Q: Which residue stands out at this site?

A: An arginine on a target helix, facing a cluster of the binder's acidic side chains. The target is a PemK/MazF family toxin from a type II toxin-antitoxin system in an unclassified Bifidobacterium. All structures and effects on binding here are computed, not measured.

Q: The target sequence is: MVMQFFKGDVICTDFHPPKGHEQTKRRYAVVISNDDFNKECNLQIVCPISNGNNGFPLHFNIEDSLLNGHDAKYGKVSGFVQVEQMKSFDLNARDTEYIGRLSPVMMRRLTSAALSCLY

The starting design, a 90-residue minibinder, is: GRATENQARVMLRALLDHPEEAGDEYYDFIESLFLSEDAADRKIAKLATVVGAAVVNMGPERVTVATVRAQAEKFFKSEKMLDLLEDLLR

A model of the two together, with the target as the first chain:
Amino acid sequence: MVMQFFKGDVICTDFHPPKGHEQTKRRYAVVISNDDFNKECNLQIVCPISNGNNGFPLHFNIEDSLLNGHDAKYGKVSGFVQVEQMKSFDLNARDTEYIGRLSPVMMRRLTSAALSCLY
Amino acid sequence: GRATENQARVMLRALLDHPEEAGDEYYDFIESLFLSEDAADRKIAKLATVVGAAVVNMGPERVTVATVRAQAEKFFKSEKMLDLLEDLLR
Repeated sequence: MVMQFFKGDVICTDFHPPKGHEQTKRRYAVVISNDDFNKECNLQIVCPISNGNNGFPLHFNIEDSLLNGHDAKYGKVSGFVQVEQMKSFDLNARDTEYIGRLSPVMMRRLTSAALSCLY
Repeated sequence: GRATENQARVMLRALLDHPEEAGDEYYDFIESLFLSEDAADRKIAKLATVVGAAVVNMGPERVTVATVRAQAEKFFKSEKMLDLLEDLLR
């Protein structure tokens, strides 16, 4: 089934293809690409969420920003959105699970942070 | 320009004085400056972005000019950028 993704969606997906008998590493991420891009292209731009905090200022703790979310099979969603680690994925070509959405205000913070990396 | 810097001081002072009330107006301001053809405006947008992030990450009771500058030092290596940030916060 082809899923439609929207800006602000929190997903869980395989970030690296498996090597031999090694397990894939599943990570949470937030879709930062806008809805027109997501609809018109079969790629999404995402920022990973990590529990590590290396002190980089554009890492945002998601805390209470996750709306209507549920735990993925690997645990509760927590951590910092690492805006500068943005990646382009075909999420439908991966084993992607929809988790929930981030609040509008958090998406404003993430959008301004992403812009600061590009201008 | 000069008008942009004046507006930035107002927006940043409001953020520091009432961090819990920062919302769409603050981010509308930042986003509009990234579209500016004036590089000085884009620098202000970057500074405002980092200040906003610092405020969110520290929580309102810990926010001062000094603590915000300390957080920004993890992002900006330029002393010139850090001096501009501190000037805008005063």

How do they fit together?

A: The binder's second helix lies against the target helix carrying that arginine, R108, and reaches Y119 at the end of the target chain. Its third helix runs from Y119 across to the target's strand around F60, and its fourth meets the target loop from G55 to L58.

Q: What does F34A do, in the binder's second helix?

A: The design is predicted to bind worse than the start. F34 rests against the target's L115, S116 and Y119, and alanine's methyl group probably leaves that surface uncovered. The variant has no reliable pose, so its contacts are unknown.

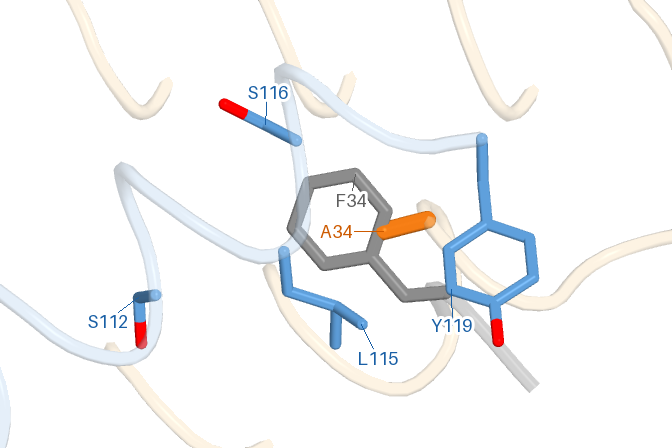
F34A near the target's L115, S116 and Y119, with the old side chain gray, the new one orange and target residues blue. Throughout, dashed lines are the polar contacts of just the one model drawn; the text counts only contacts that most of the models share.

Q: And E31R, a turn earlier?

A: It is predicted to bind far more weakly. The binder's E31 forms a salt bridge with the target's R108. Reversing the charge plausibly turns attraction into repulsion, though the model cannot place this variant with confidence.

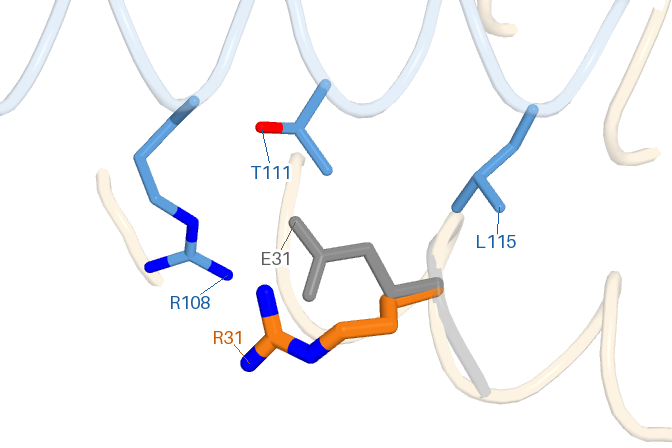
E31R laid onto the earlier design's pose, near the target's R108, T111 and L115.

Q: What about E31H?

A: This design is predicted to bind worse. Histidine is mostly uncharged and would be a poor substitute for a carboxylate beside R108. That is only an inference, as the pose is again uncertain.

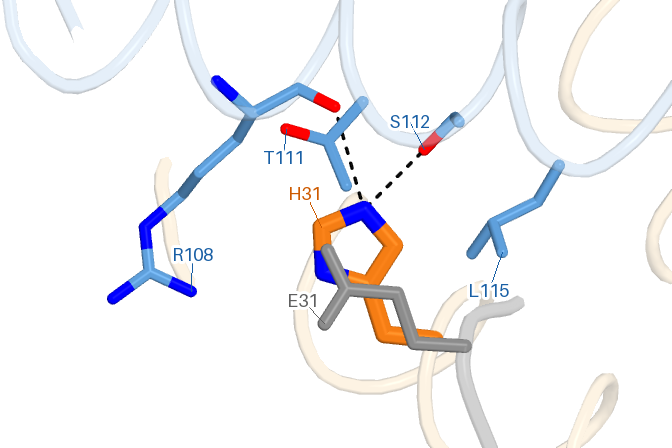
E31H near the target's R108, T111, S112 and L115.

Q: How does F34R fare?

A: It is predicted to bind more weakly, and the start remains the running best. Arginine puts a flexible, charged chain where a nonpolar ring meets the target's L115 and Y119, which seems a poor match. No dependable pose shows where it goes.

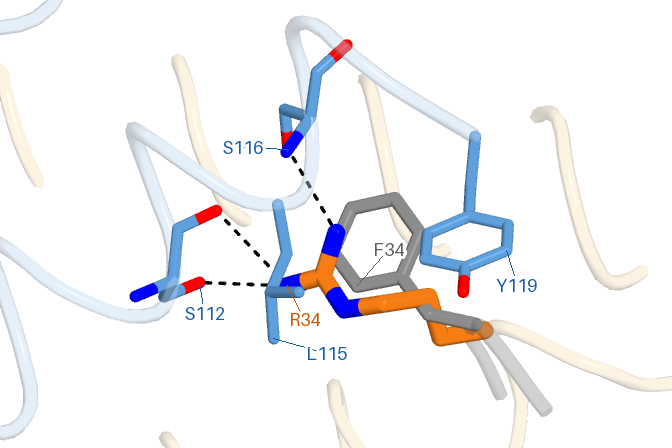
F34R near the target's L115, S116 and Y119.

Q: What happens with D24F, also in the second helix?

A: The design is predicted to bind better and becomes the running best. The aspartate's salt bridge with the target's R108 gives way to a ring lying against P104, V105 and R108, while the binder's T49 slips off the target's A113. Proline and valine are nonpolar, so this edge of the site may suit a hydrophobic residue better than an acid.

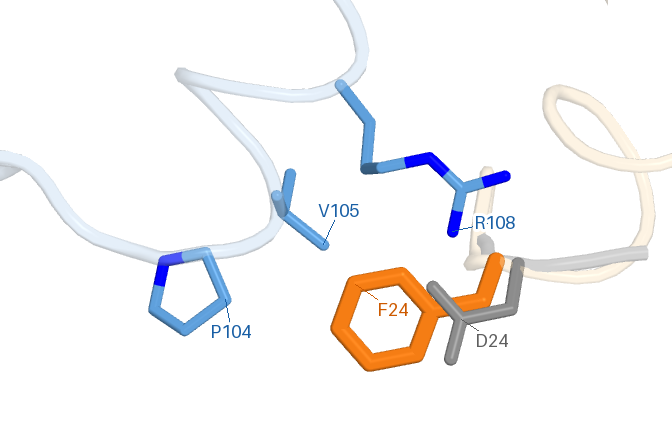
D24F with the target's P104, V105 and R108.

Q: With F24 in place, what does V56W do in the third helix?

A: It is predicted to bind about as well, so valine stays. Valine touches only the target's R109, while tryptophan also reaches E63 and M106 and hydrogen-bonds to the backbone of N61. The binder's N57 bonds to that backbone too, and T49 trades the target's S116 for A113. The contacts don't explain why this brings no gain.

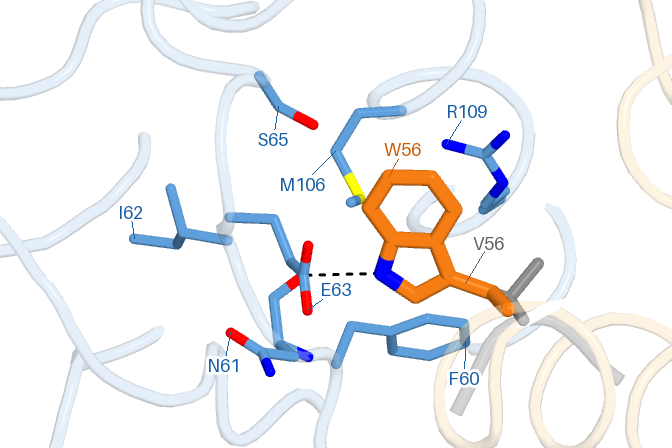
V56W with the target's N61, E63, M106 and R109.

Q: And F75M, in the fourth helix?

A: This design is predicted to bind more tightly, and the running best now carries F24 and M75. Methionine sits against the same target residues as the ring, F56, P57 and L58. The binder's K74 gains a hydrogen bond to the backbone of the target's N54, and T49 regains A113. A flexible side chain may let the helix settle more comfortably on this loop.

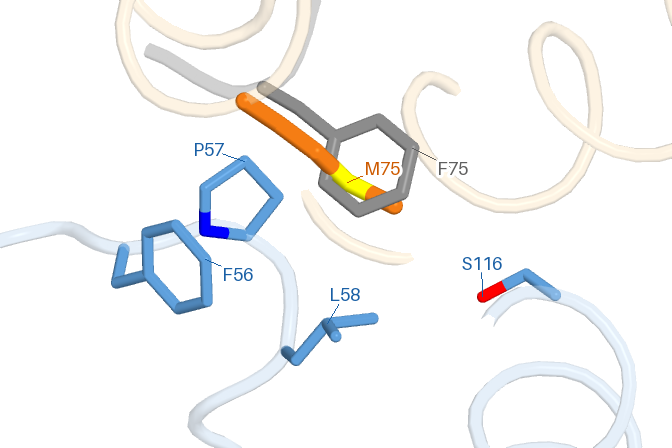
F75M with the target's F56, P57 and L58.

Q: What comes of Y27F, in the second helix?

A: The design is predicted to bind far worse. Tyrosine lies along the target's R108, R109 and S112; phenylalanine keeps the arginines but loses S112, and the binder's K46 no longer leans on the target's Y119. Only a hydroxyl is removed, so its reach or polarity apparently matters, although no hydrogen bond is seen for it.

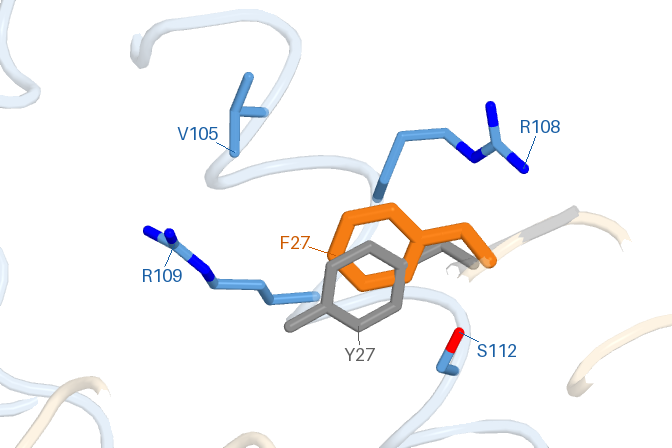
Y27F with the target's R108, R109 and S112.

Q: How does V56E compare with the running best?

A: It is predicted to bind more weakly. Glutamate keeps valine's contact with the target's R109 and adds a salt bridge to it. Perhaps that pairing fails to repay the cost of drawing a charge out of water, but the contacts alone don't account for the loss.

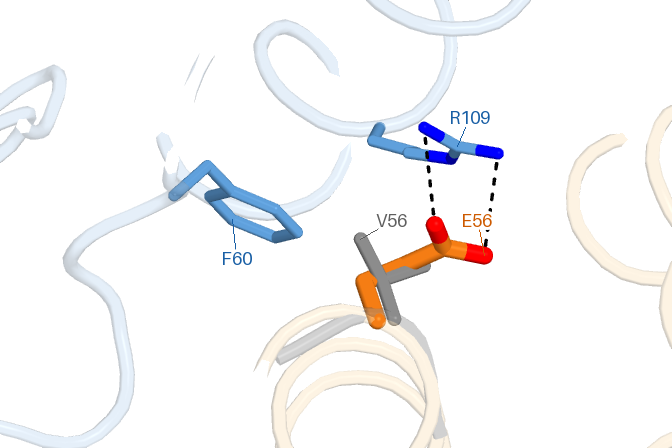
V56E with the target's F60 and R109.

Q: And E31Y?

A: This one is predicted to bind much worse. Tyrosine hydrogen-bonds to the backbone of the target's R108 and lies against R108, T111 and S112, but the salt bridge is gone. Arginine, histidine and tyrosine all remove the negative charge and all fare worse, which suggests that the charge is what this position needs.

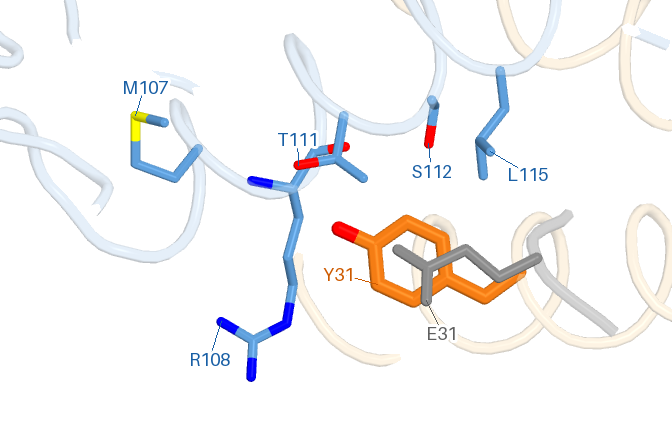
E31Y with the target's R108, T111 and S112.

Q: What does F34W do?

A: The design is predicted to bind worse. Tryptophan still covers the target's L115, S116 and Y119, but the binder's K46 comes off Y119, and its K74 loses the bond to N54 while picking up P57. The larger ring may nudge the whole binder out of position.

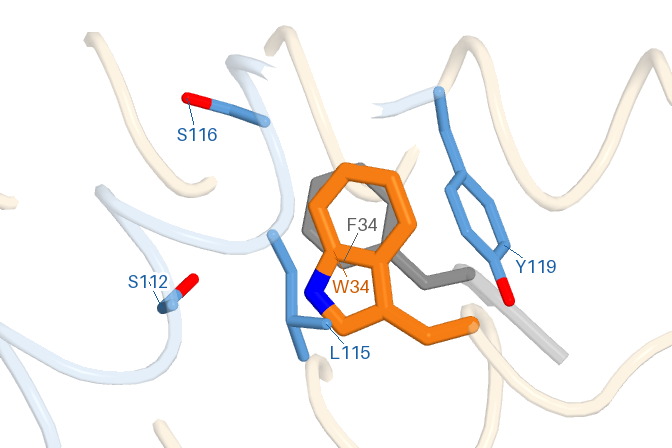
F34W with the target's L115, S116 and Y119.

Q: And F34L?

A: It is predicted to bind far more weakly. Leucine meets the same target residues, and the binder's E31 gains a hydrogen bond to S112 and contact with S112 and L115. However, the binder's R42 and K46 stop resting on Y119, and K46 also leaves S116. With alanine, arginine and tryptophan faring worse too, phenylalanine's particular size and flat shape seem to fit here.

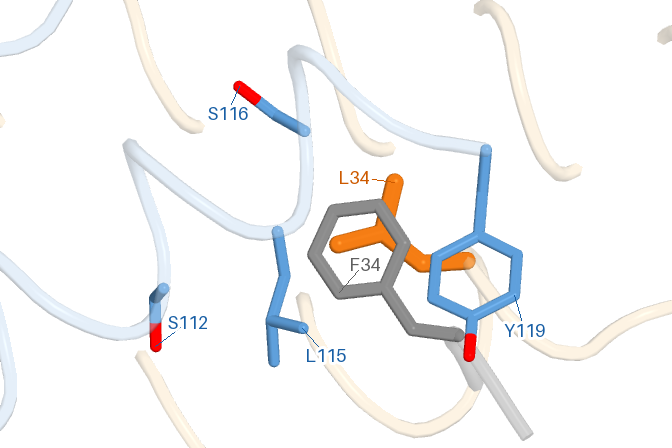
F34L with the target's L115, S116 and Y119.

Q: What about D28E, in the same helix?

A: The design is predicted to bind worse. Glutamate keeps aspartate's salt bridge with the target's R108 and also presses against that residue, so the contacts offer no clear reason. The shorter acid may hold its charge in place with less loss of flexibility.

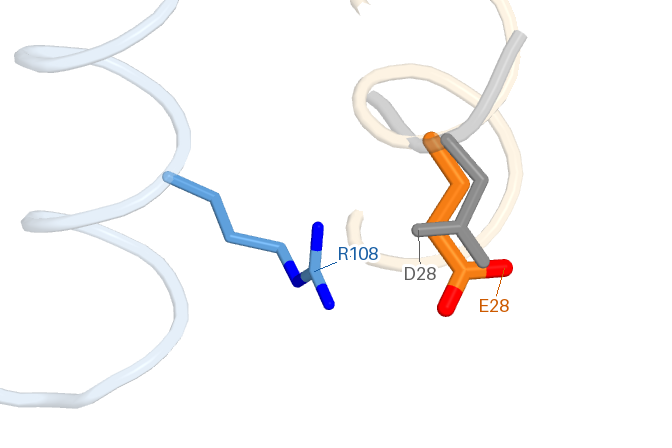
D28E with the target's R108.

Q: How does M75Y fare?

A: It is predicted to bind more weakly, so methionine stays. Tyrosine touches the target's F56, P57 and L58 as before, but the binder's K74 loses its hydrogen bond to N54. That bond is also absent with phenylalanine at 75, hinting that a rigid ring holds the helix less favorably against the loop.

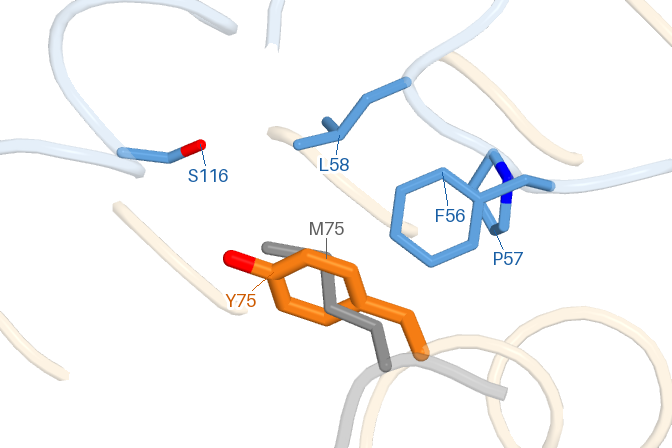
M75Y with the target's F56, P57 and L58.

Q: What does V56W do with both F24 and M75 present?

A: Here it is predicted to bind better, and W56 joins the running best. Tryptophan keeps valine's contact with the target's R109, adds M106 and hydrogen-bonds to the backbone of N61, while the binder's K74 gains contact with G55. The indole offers both a broad nonpolar face and a hydrogen-bond donor. The earlier, neutral V56W design has F75, so the benefit seems to depend on how the rest of the binder sits.

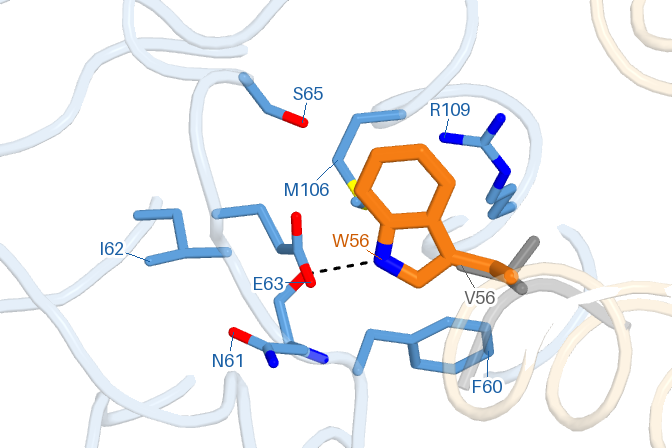
V56W with the target's N61, M106 and R109.

Q: And F24V?

A: It is predicted to bind about equally well, and F24 is kept. Valine only grazes the target's R108, giving up the ring's contact with P104 and V105 at no clear cost. The gain from D24F may therefore owe more to removing the aspartate than to adding a ring.

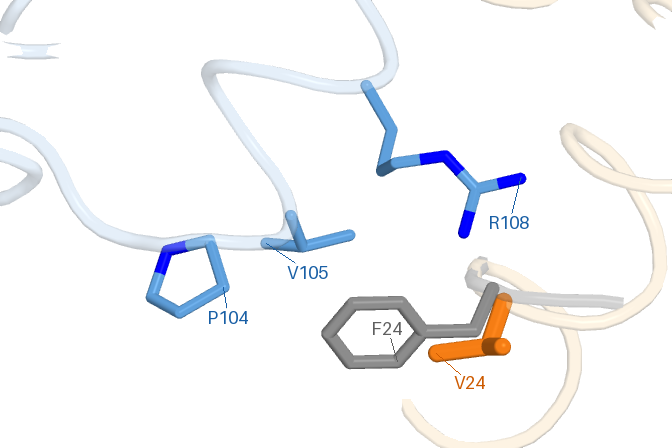
F24V with the target's P104, V105 and R108.

Q: What happens with K74H, in the fourth helix?

A: The design is predicted to bind far worse. Lysine lies along the target's G55 and F56 and hydrogen-bonds to the backbone of N54. Histidine makes no lasting contact with the target, and the binder's M75 loses F56 as well. The shorter side chain probably cannot span the gap to the loop.

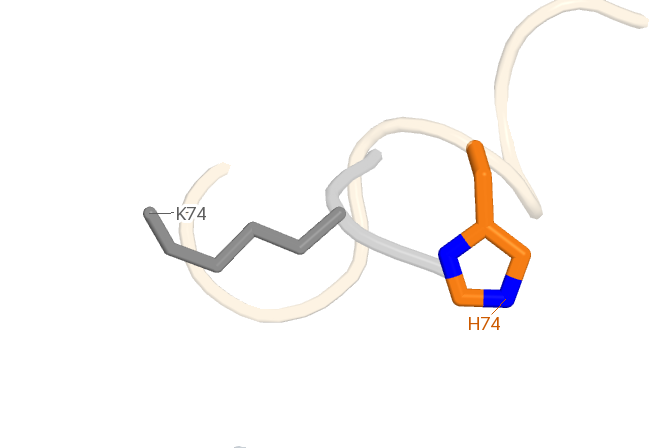
K74H with the old binder laid onto the new pose and no target residue close enough to be drawn.

Q: And Y27K?

A: This design is predicted to bind much more weakly. It gives up the ring that lies along the target's R108, R109 and S112, and would put a positive charge beside those arginines. Repulsion is plausible, but the pose is too uncertain to confirm it.

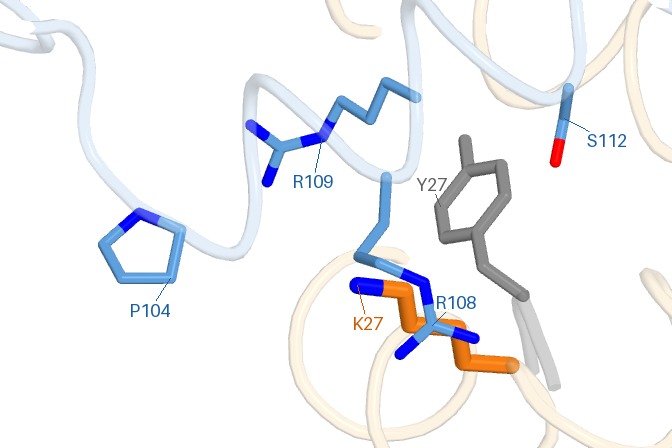
Y27K laid onto the earlier design's pose, near the target's R108, R109 and S112.

Q: What does R42E do, in the third helix?

A: It is predicted to bind far worse. Both side chains touch the target's Y119, so the contacts leave this unexplained. Arginine can interact favorably with an aromatic ring, and Y119 ends the chain as modelled, so its terminal carboxylate might also repel a glutamate.

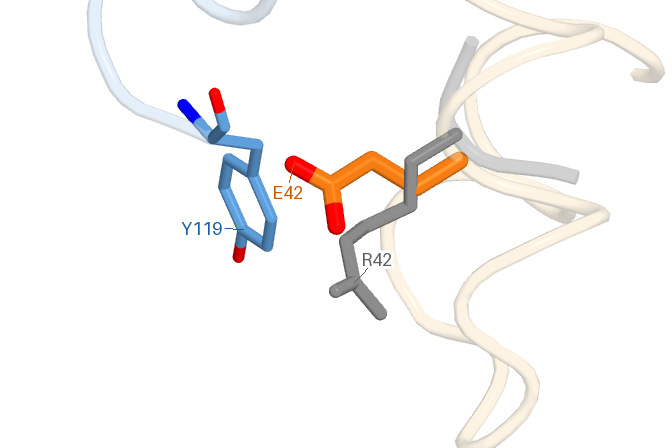
R42E with the target's Y119.

Q: Which design comes out best overall?

A: The one carrying D24F, F75M and V56W. It is predicted to bind far better than the start, and its interface is modelled with confidence.

Its sequence is: GRATENQARVMLRALLDHPEEAGFEYYDFIESLFLSEDAADRKIAKLATVVGAAVWNMGPERVTVATVRAQAEKMFKSEKMLDLLEDLLR

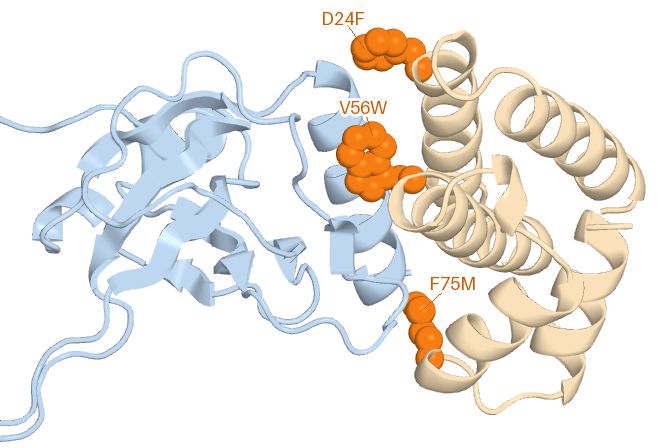
The final complex, with the target pale blue, the binder pale orange and the side chains changed from the start as orange spheres.

Q: What does this target want from a binder?

A: Around the target's R108, the predictions favor aspartate at binder position 28, glutamate at 31 and tyrosine at 27, hydroxyl included. Position 24 does better with a nonpolar residue than with aspartate, and valine serves about as well as phenylalanine. Near the target's L115 and Y119, they favor phenylalanine at 34 and arginine at 42.

On the target's N54 to L58 loop, they favor a long lysine at binder position 74 and a flexible methionine at 75. With that methionine present, tryptophan at 56 is preferred, reaching the target's M106, R109 and N61 backbone. The binder's K46, T49, V50, A53 and N57 also line the interface, but their preferences are untested.

The predictions argue against positive charge at 27 or 31, glutamate at 28, 42 or 56, a larger or smaller residue at 34, histidine at 74 and aromatic rings at 75. They also caution against judging a substitution by added contacts, since a new salt bridge or hydrogen bond can come with weaker predicted binding.